Client: The target is ribosome maturation factor RimP from an unclassified Spiroplasma.

Target sequence: MKLHSILNELKIDITDQFKNEKVNVYEINIYNEFESDIIQVLLENKDGSPIHFDDLIKYNELVSNLLDSKYDSIEEEYMLEVSSAGAEREIKSEDVLKELVGKYFFVQTKIPFENDLNEFSAELKEINNDKYLFTFFIKGRPKKVELKYSDIEFIRFSVKL

Starting minibinder: DEEIEKRIKAAVKEVIEEIKKYFPVKEFISTSLEEEGNPYKFTVYLKGINDKGDEYFVKIIIYFSKDNSPSLYVEIILRTLKKR

Computed backbone of the complex, before any changes:
Amino acid sequence: MKLHSILNELKIDITDQFKNEKVNVYEINIYNEFESDIIQVLLENKDGSPIHFDDLIKYNELVSNLLDSKYDSIEEEYMLEVSSAGAEREIKSEDVLKELVGKYFFVQTKIPFENDLNEFSAELKEINNDKYLFTFFIKGRPKKVELKYSDIEFIRFSVKL
Amino acid sequence: DEEIEKRIKAAVKEVIEEIKKYFPVKEFISTSLEEEGNPYKFTVYLKGINDKGDEYFVKIIIYFSKDNSPSLYVEIILRTLKKR
């Protein structure tokens, strides 16, 4: 049995397994690396916080047990990888972004918002009437940019230093 | 420069000591530094092995600038061989 043929079933089962946990499944991928098949499960906390190390070990065991119990019929040798989705991961939907007030992002806009500027890194300060208020500094001066989600070409988490 | 290398080494050491609470670190695989942009990015790949022989591949990403203390984000890649 090929691993790629079970990907949709895996997504359903794993998503269901985590629905009452504090994490979402960000992505599930199957790929080959050095002649080994890898099932990759990427997770993220619902509140956008970093996943704790001990929780990630727990999540690894949960997925491993699911594979051992329900997918025992896989004849191929493979590796299970369970990891965080990354500190700079893309925000995939407006519903996700709505939960992340107070977090720091890199944003690219569809249309320049101020004299050829079409990107910035900023905190999402608040959301009012479907408008997203971002705050940041340019050359020490405070700036505010208010965007509709439709104005955003690309948005990902960013590390504030 | 030397001061930044010192800060990175200290931050990596702290993360490794935290990781060692869960499994011994057996091998450093690689390091890389991305100097373009702001912040700078330093990545460490290492391998740990627990008492049961399970291998843990750990990715440590350090974001920093010359003006700030490093901020650490740890990504853990846990790989387990599944027997056929």

Consultant: All structures and binding outcomes here are computed, not measured.

Client: What does N68T do? The binder's N68 sits in a loop and has no steady contact with the target.

Consultant: It makes no real difference in the prediction. T68 only grazes the target's L161, probably too lightly to matter, and the starting sequence remains the best design so far.

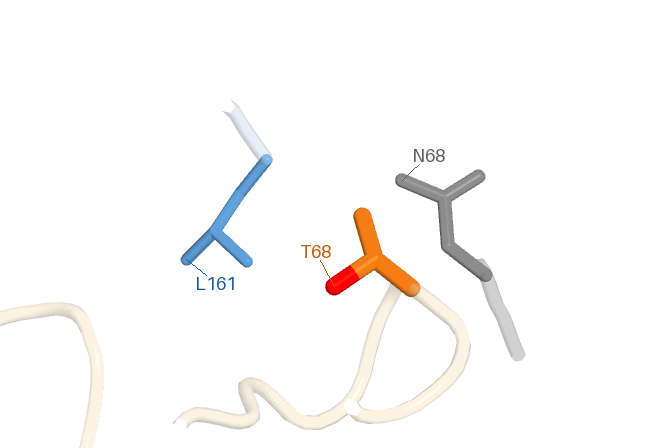
N68T beside the target's L161, with the old side chain in gray, the new one in orange and target residues in blue. Each close-up shows one of several predicted models, with close polar atoms joined by dashes; the text goes by what most predictions agree on, which may be fewer bonds.

Client: And Y22D/L78E? Y22, in the binder's first helix, rests against the target's F53, D54 and I57. L78, in its fourth strand, meets the target's L56, I57 and N60 and pairs backbones with V82.

Consultant: Predicted affinity is about unchanged, so neither mutation is kept. D22 just brushes the target's F53, while E78 lies against F53 and L56, with a backbone hydrogen bond to S83. The binder's K82 also slips off the target's L80. Acids would seem a poor fit for this largely hydrophobic patch, and the contacts don't explain the tolerance.

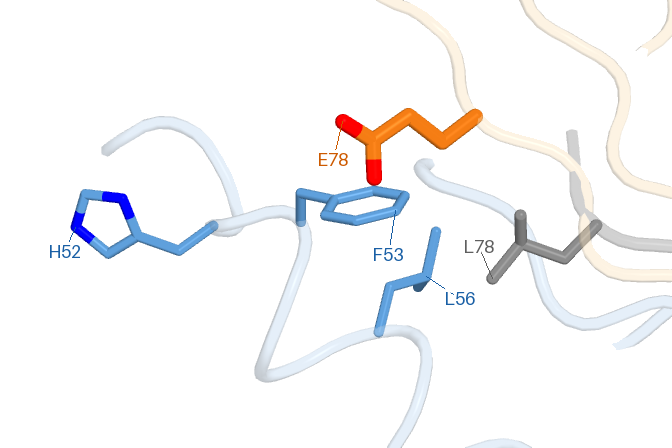
L78E near the target's H52, F53 and L56, with the old binder laid onto the new pose.

Client: What about Y63E/L78F? This replaces the same leucine along with Y63, which reaches from the binder's third strand to the target's A87 and V159.

Consultant: That variant underperforms in silico and is dropped. It has no reliable predicted placement, so there are no new contacts to read. A charge beside nonpolar A87 and V159 could be responsible, as could a bulky ring at binder position 78.

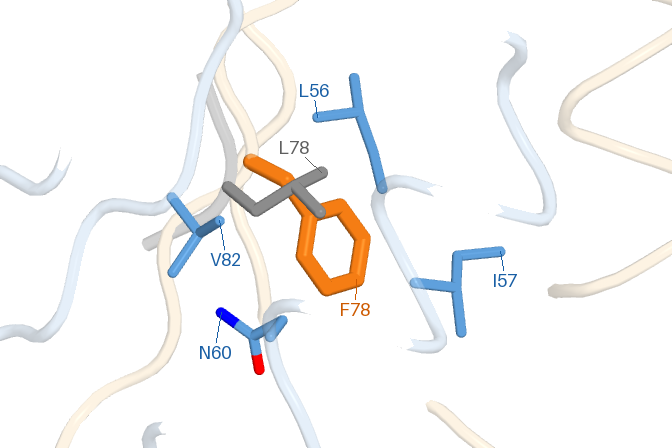
L78F with the target's L56, I57, N60 and V82.

Client: Suppose the only mutation is L78Q, at the leucine facing the target's L56, I57 and N60.

Consultant: It comes out level and is not adopted. Q78 keeps the contact with the target's N60 and the backbone pairing with V82, but loses L56 and I57. The leucine's hydrophobic contacts therefore seem dispensable.

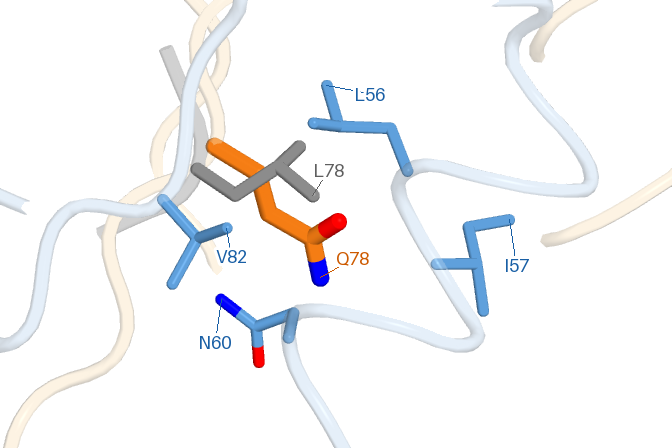
L78Q among the target's L56, I57, N60 and V82.

Client: How does Y63F fare, removing the hydroxyl from the tyrosine against the target's A87 and V159?

Consultant: It is expected to bind about as well, and Y63 stays. F63 makes only a glancing contact with the target's A87, so neither the hydroxyl nor the snug fit appears essential when the ring is retained.

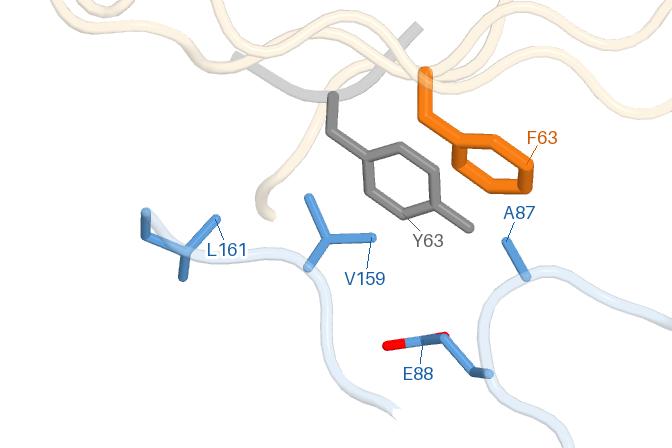
Y63F with the target's A87, E88, V159 and L161.

Client: And Y63V/T80W? Besides that tyrosine, it changes T80, in the binder's fourth strand, whose backbone pairs with the target's L80.

Consultant: This pair is expected to reduce affinity and is set aside. V63 hardly reaches the target's V159. W80 keeps the backbone pairing and leans on the target's N60, but the binder's L81 loses the target's M79. Valine may be too short, or tryptophan may disturb the paired strands; the variant cannot separate the two.

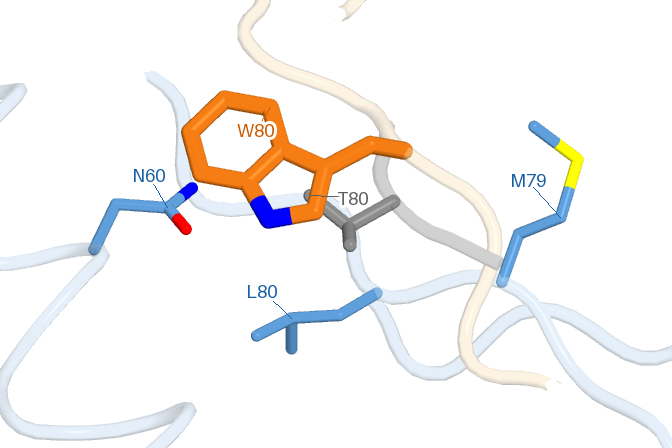
T80W with the target's N60, M79 and L80.

Client: What happens with P39N/N68D? Both lie in binder loops, P39 against the target's L161 and N68 without a lasting partner.

Consultant: The prediction hardly moves, and neither is retained. N39 skims the target's V159 and L161, and D68 finds no stable contact. The proline's contact probably contributes little.

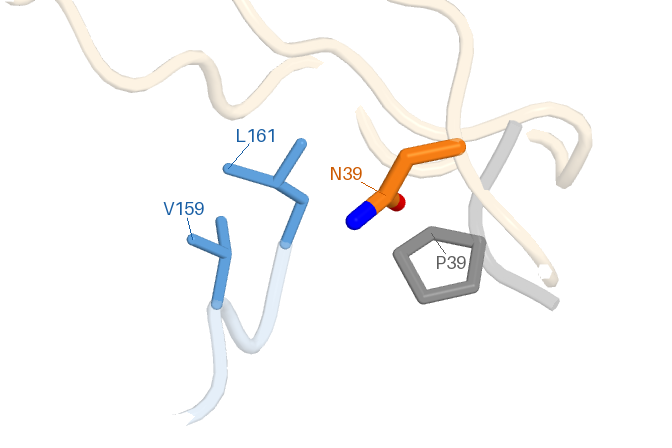
P39N near the target's V159 and L161.

Client: Consider F23Q/S65Y, also in binder loops. F23 contacts the target's F53, and S65 lightly touches its L161.

Consultant: The variant ties with the best design so far in silico, so it is not carried forward. Q23 meets the target's I57, Y65 meets V159, and the binder's K52 gains a hydrogen bond to the target's N65. Meanwhile the binder's Y22, P39 and Y73 lose the target's F53, L161 and V159, respectively. Gains and losses may cancel.

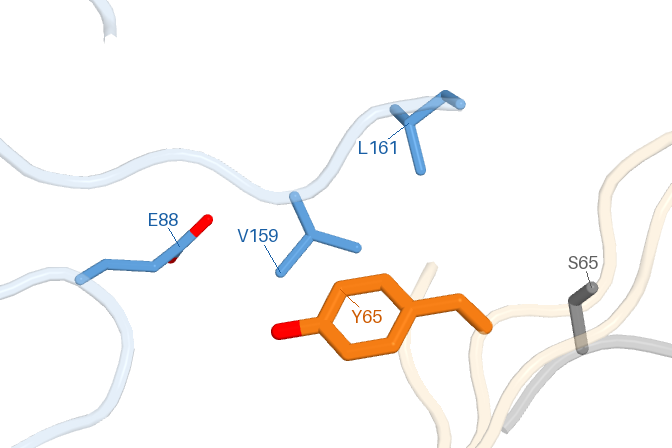
S65Y with the target's E88, V159 and L161, the old binder laid onto the new pose.

Client: What if that serine at the edge of the target's L161 changes alone, as S65L?

Consultant: It is expected neither to help nor to hurt, and S65 remains. L65 still only grazes the target's L161, and the binder's P39 loses its contact there. The added hydrophobic bulk apparently finds little to bury itself against.

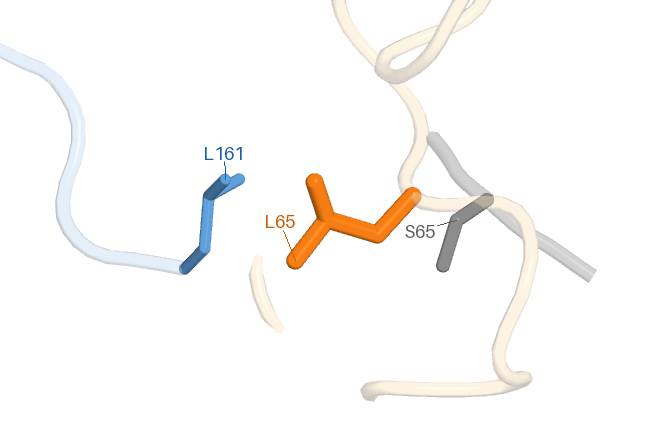
S65L beside the target's L161, with the old binder laid onto the new pose.

Client: And F64Y? F64, in the binder's third strand, makes faint contact with the target's L161.

Consultant: Predicted binding is much the same, so F64 stays. Y64 has no consistent target contact, and the binder's P39 again comes away from L161. This edge of the interface seems forgiving.

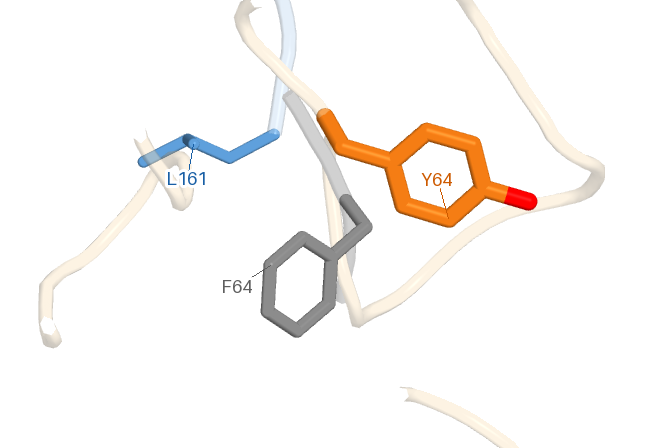
F64Y near the target's L161.

Client: What about Y63Q/K82T? Y63 covers the target's A87 and V159. K82, in the binder's fourth strand, hydrogen-bonds to the target's S64, forms a salt bridge with D68, lies along Y78 and L80, and pairs backbones with Y78.

Consultant: It comes out far behind in the prediction and is discarded. The model cannot place it with confidence. Threonine lacks lysine's reach and charge, and glutamine lacks the ring, so either loss could matter. Every variant so far without an aromatic residue at binder position 63 falls behind, though each carries another mutation.

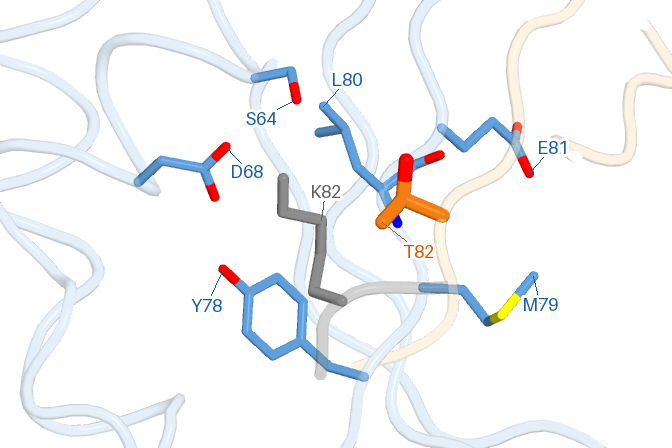
K82T with the target's S64, D68, Y78 and L80, the variant laid onto the earlier design's pose.

Client: How about P39I, at the loop proline resting on the target's L161?

Consultant: Affinity is expected to hold steady, and P39 stays. I39 contacts the same leucine, so one nonpolar side chain seems simply to stand in for another.

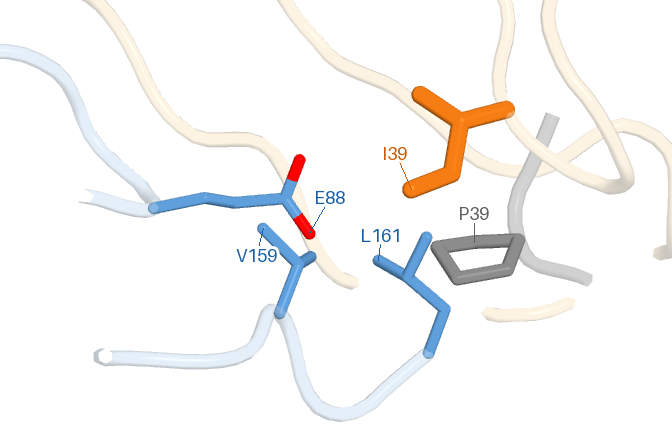
P39I with the target's E88, V159 and L161.

Client: And E75G? E75, in the binder's fourth strand, lies over the target's G86 and hydrogen-bonds to the backbone of A87.

Consultant: It is expected to be a weaker binder, so E75 is retained. G75 merely brushes the target's S84, and the binder's Y73 loses the target's V159. Glycine has no side chain to bond with that loop's backbone, and its flexibility may also loosen the strand.

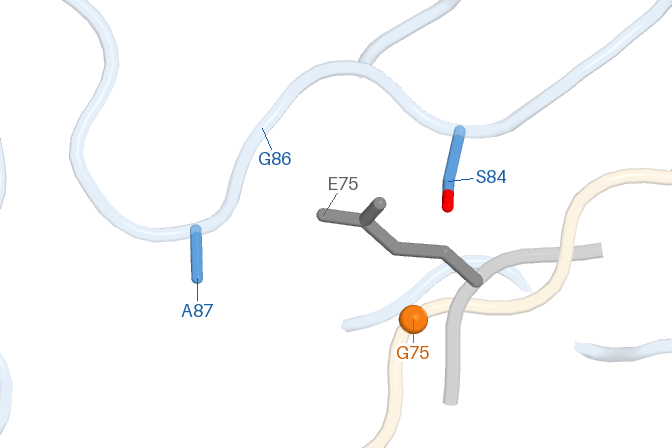
E75G with the target's S84, G86 and A87.

Client: What does Y73W do? Y73, in the same binder strand, sits against the target's V159.

Consultant: It performs on a par in silico and is not kept. W73 contacts the target's P50 and A87 instead, apparently trading one nonpolar surface for another of similar worth.

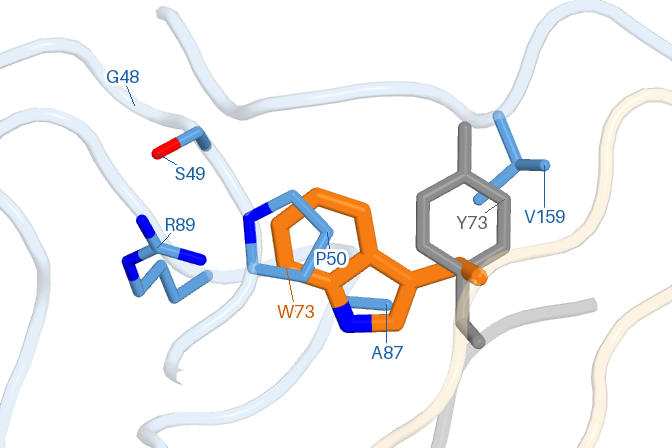
Y73W with the target's P50, A87, R89 and V159.

Client: What about S65A/I77T? S65 is the loop serine grazing the target's L161, and I77, in the binder's fourth strand, rests against the target's E81.

Consultant: This variant comes out far ahead in the prediction and becomes the best design so far. A65 settles against the target's L161. T77 keeps the E81 contact and now touches and hydrogen-bonds to the target's S83. In the binder's helix, K21 gains a salt bridge and Y22 a hydrogen bond, both with the target's D54. Threonine plausibly suits this polar stretch, being branched like isoleucine, which favors a strand, while offering a hydroxyl. Neither mutation appears alone, so the credit belongs to the pair.

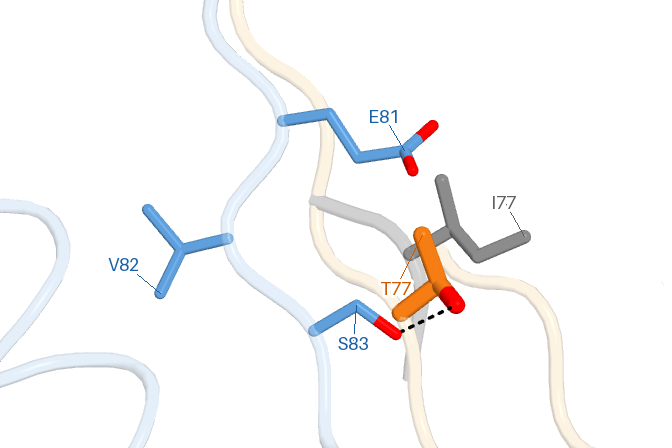
I77T with the target's E81, V82 and S83.

Client: On that design, what does I76F do? The binder's I76 contacts the target's F53 and L56, with backbone hydrogen bonds to S83 and S84.

Consultant: It is expected to enhance affinity, and it joins S65A/I77T in the best design so far. F76 keeps the target's F53 and backbone bonds to S83 and S84, but leaves L56. The binder's Y63, S71 and Y73 gain contacts with the target's V159, L161 and P50, respectively, while its L78 loses F53 and its T80 loses a hydrogen bond to N60. The ring may fit better against F53, or the benefit may come from the wider resettling.

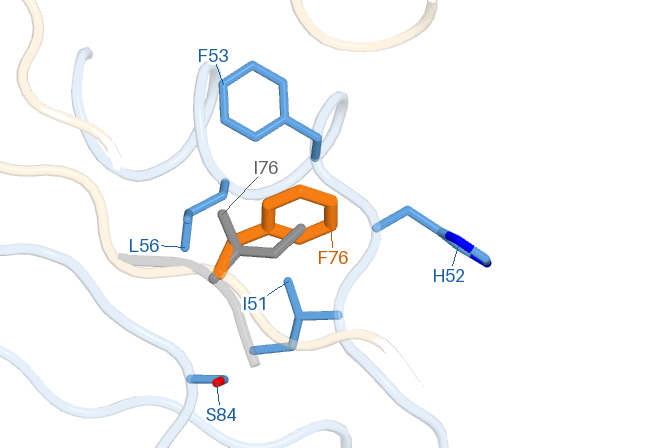
I76F with the target's I51, H52, F53, L56 and S84.

Client: And L72W/K82H? The binder's loop residue L72 scarcely reaches the target's L161, while K82 engages the target's S64, D68, Y78 and L80.

Consultant: It is predicted to match the best design so far, so neither mutation is taken up. W72 remains marginal. H82 loses the salt bridge to the target's D68 but keeps the bonds to S64 and Y78 and the packing along Y78 and L80. The binder's T80 regains its bond to the target's N60, while its K21 loses the D54 salt bridge and its P39 and S71 leave L161. The D68 salt bridge thus seems dispensable, at least when the other contacts survive.

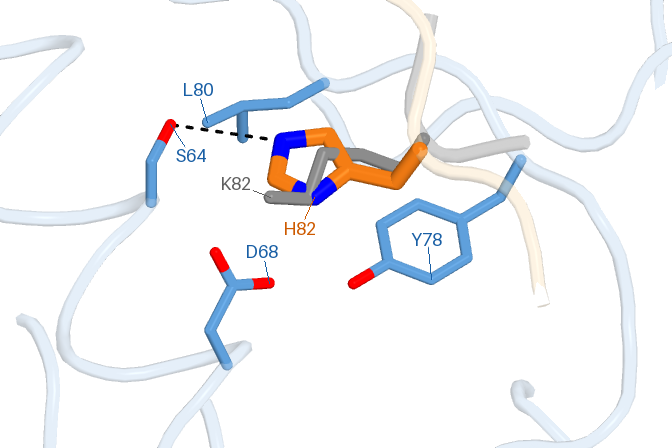
K82H with the target's S64, D68, Y78 and L80.

Client: What of L72Q, at the same leucine on the fringe of the target's L161?

Consultant: No appreciable change is predicted, and L72 stays. Q72 touches that residue just as lightly, suggesting that this position contributes little.

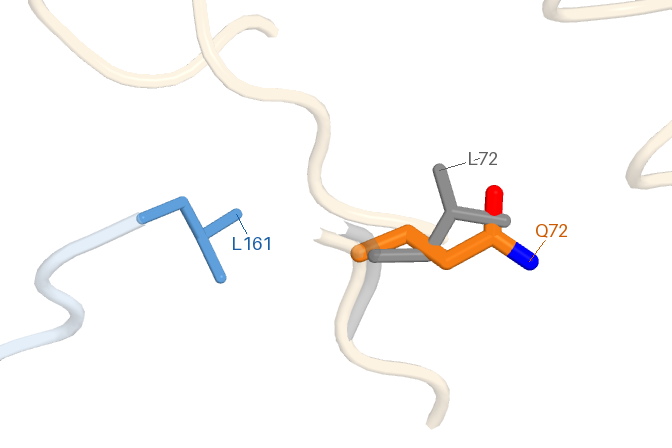
L72Q beside the target's L161.

Client: Which design is best overall?

Consultant: The one carrying S65A/I76F/I77T. It has a confidently modelled interface and is expected to be a much stronger binder than the start.

Final sequence: DEEIEKRIKAAVKEVIEEIKKYFPVKEFISTSLEEEGNPYKFTVYLKGINDKGDEYFVKIIIYFAKDNSPSLYVEFTLRTLKKR

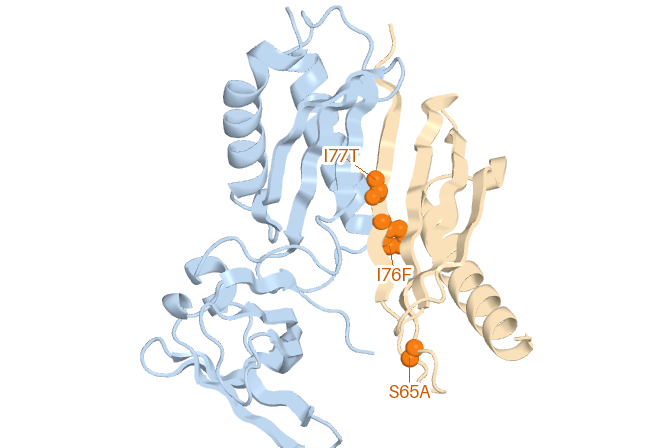
The final complex, with the target in pale blue, the binder in pale orange and side chains that differ from the start as orange spheres.

Client: So what does this target want from a binder?

Consultant: The predictions favor a strand that pairs backbones with the target's Y78, L80, V82 and S84. Along that binder strand, they favor glutamate at 75 to bond with the target's A87 backbone, phenylalanine at 76 against F53, and threonine at 77 beside S83, the last supported only together with alanine at 65. The binder's R79 forms salt bridges with the target's E33 and E81, though it is never varied. At binder position 82, lysine or histidine can reach the target's S64 and lie along Y78 and L80.

Beside the strand, the favored design sets the binder's I19, Y22 and F23 against the target's F53, and K21 against D54, although variants replacing Y22 or F23 hold level. An aromatic residue at binder position 63, facing the target's A87 and V159, looks preferable. Binder positions 39, 64, 68 and 72 tolerate the changes tried without predicted gain, as do tryptophan at 73 and glutamine at 78.

The clearest thing to avoid is glycine at binder position 75. The predictions also disfavor Y63E/L78F, Y63V/T80W and especially Y63Q/K82T, which all remove the ring at 63 while altering the pairing strand.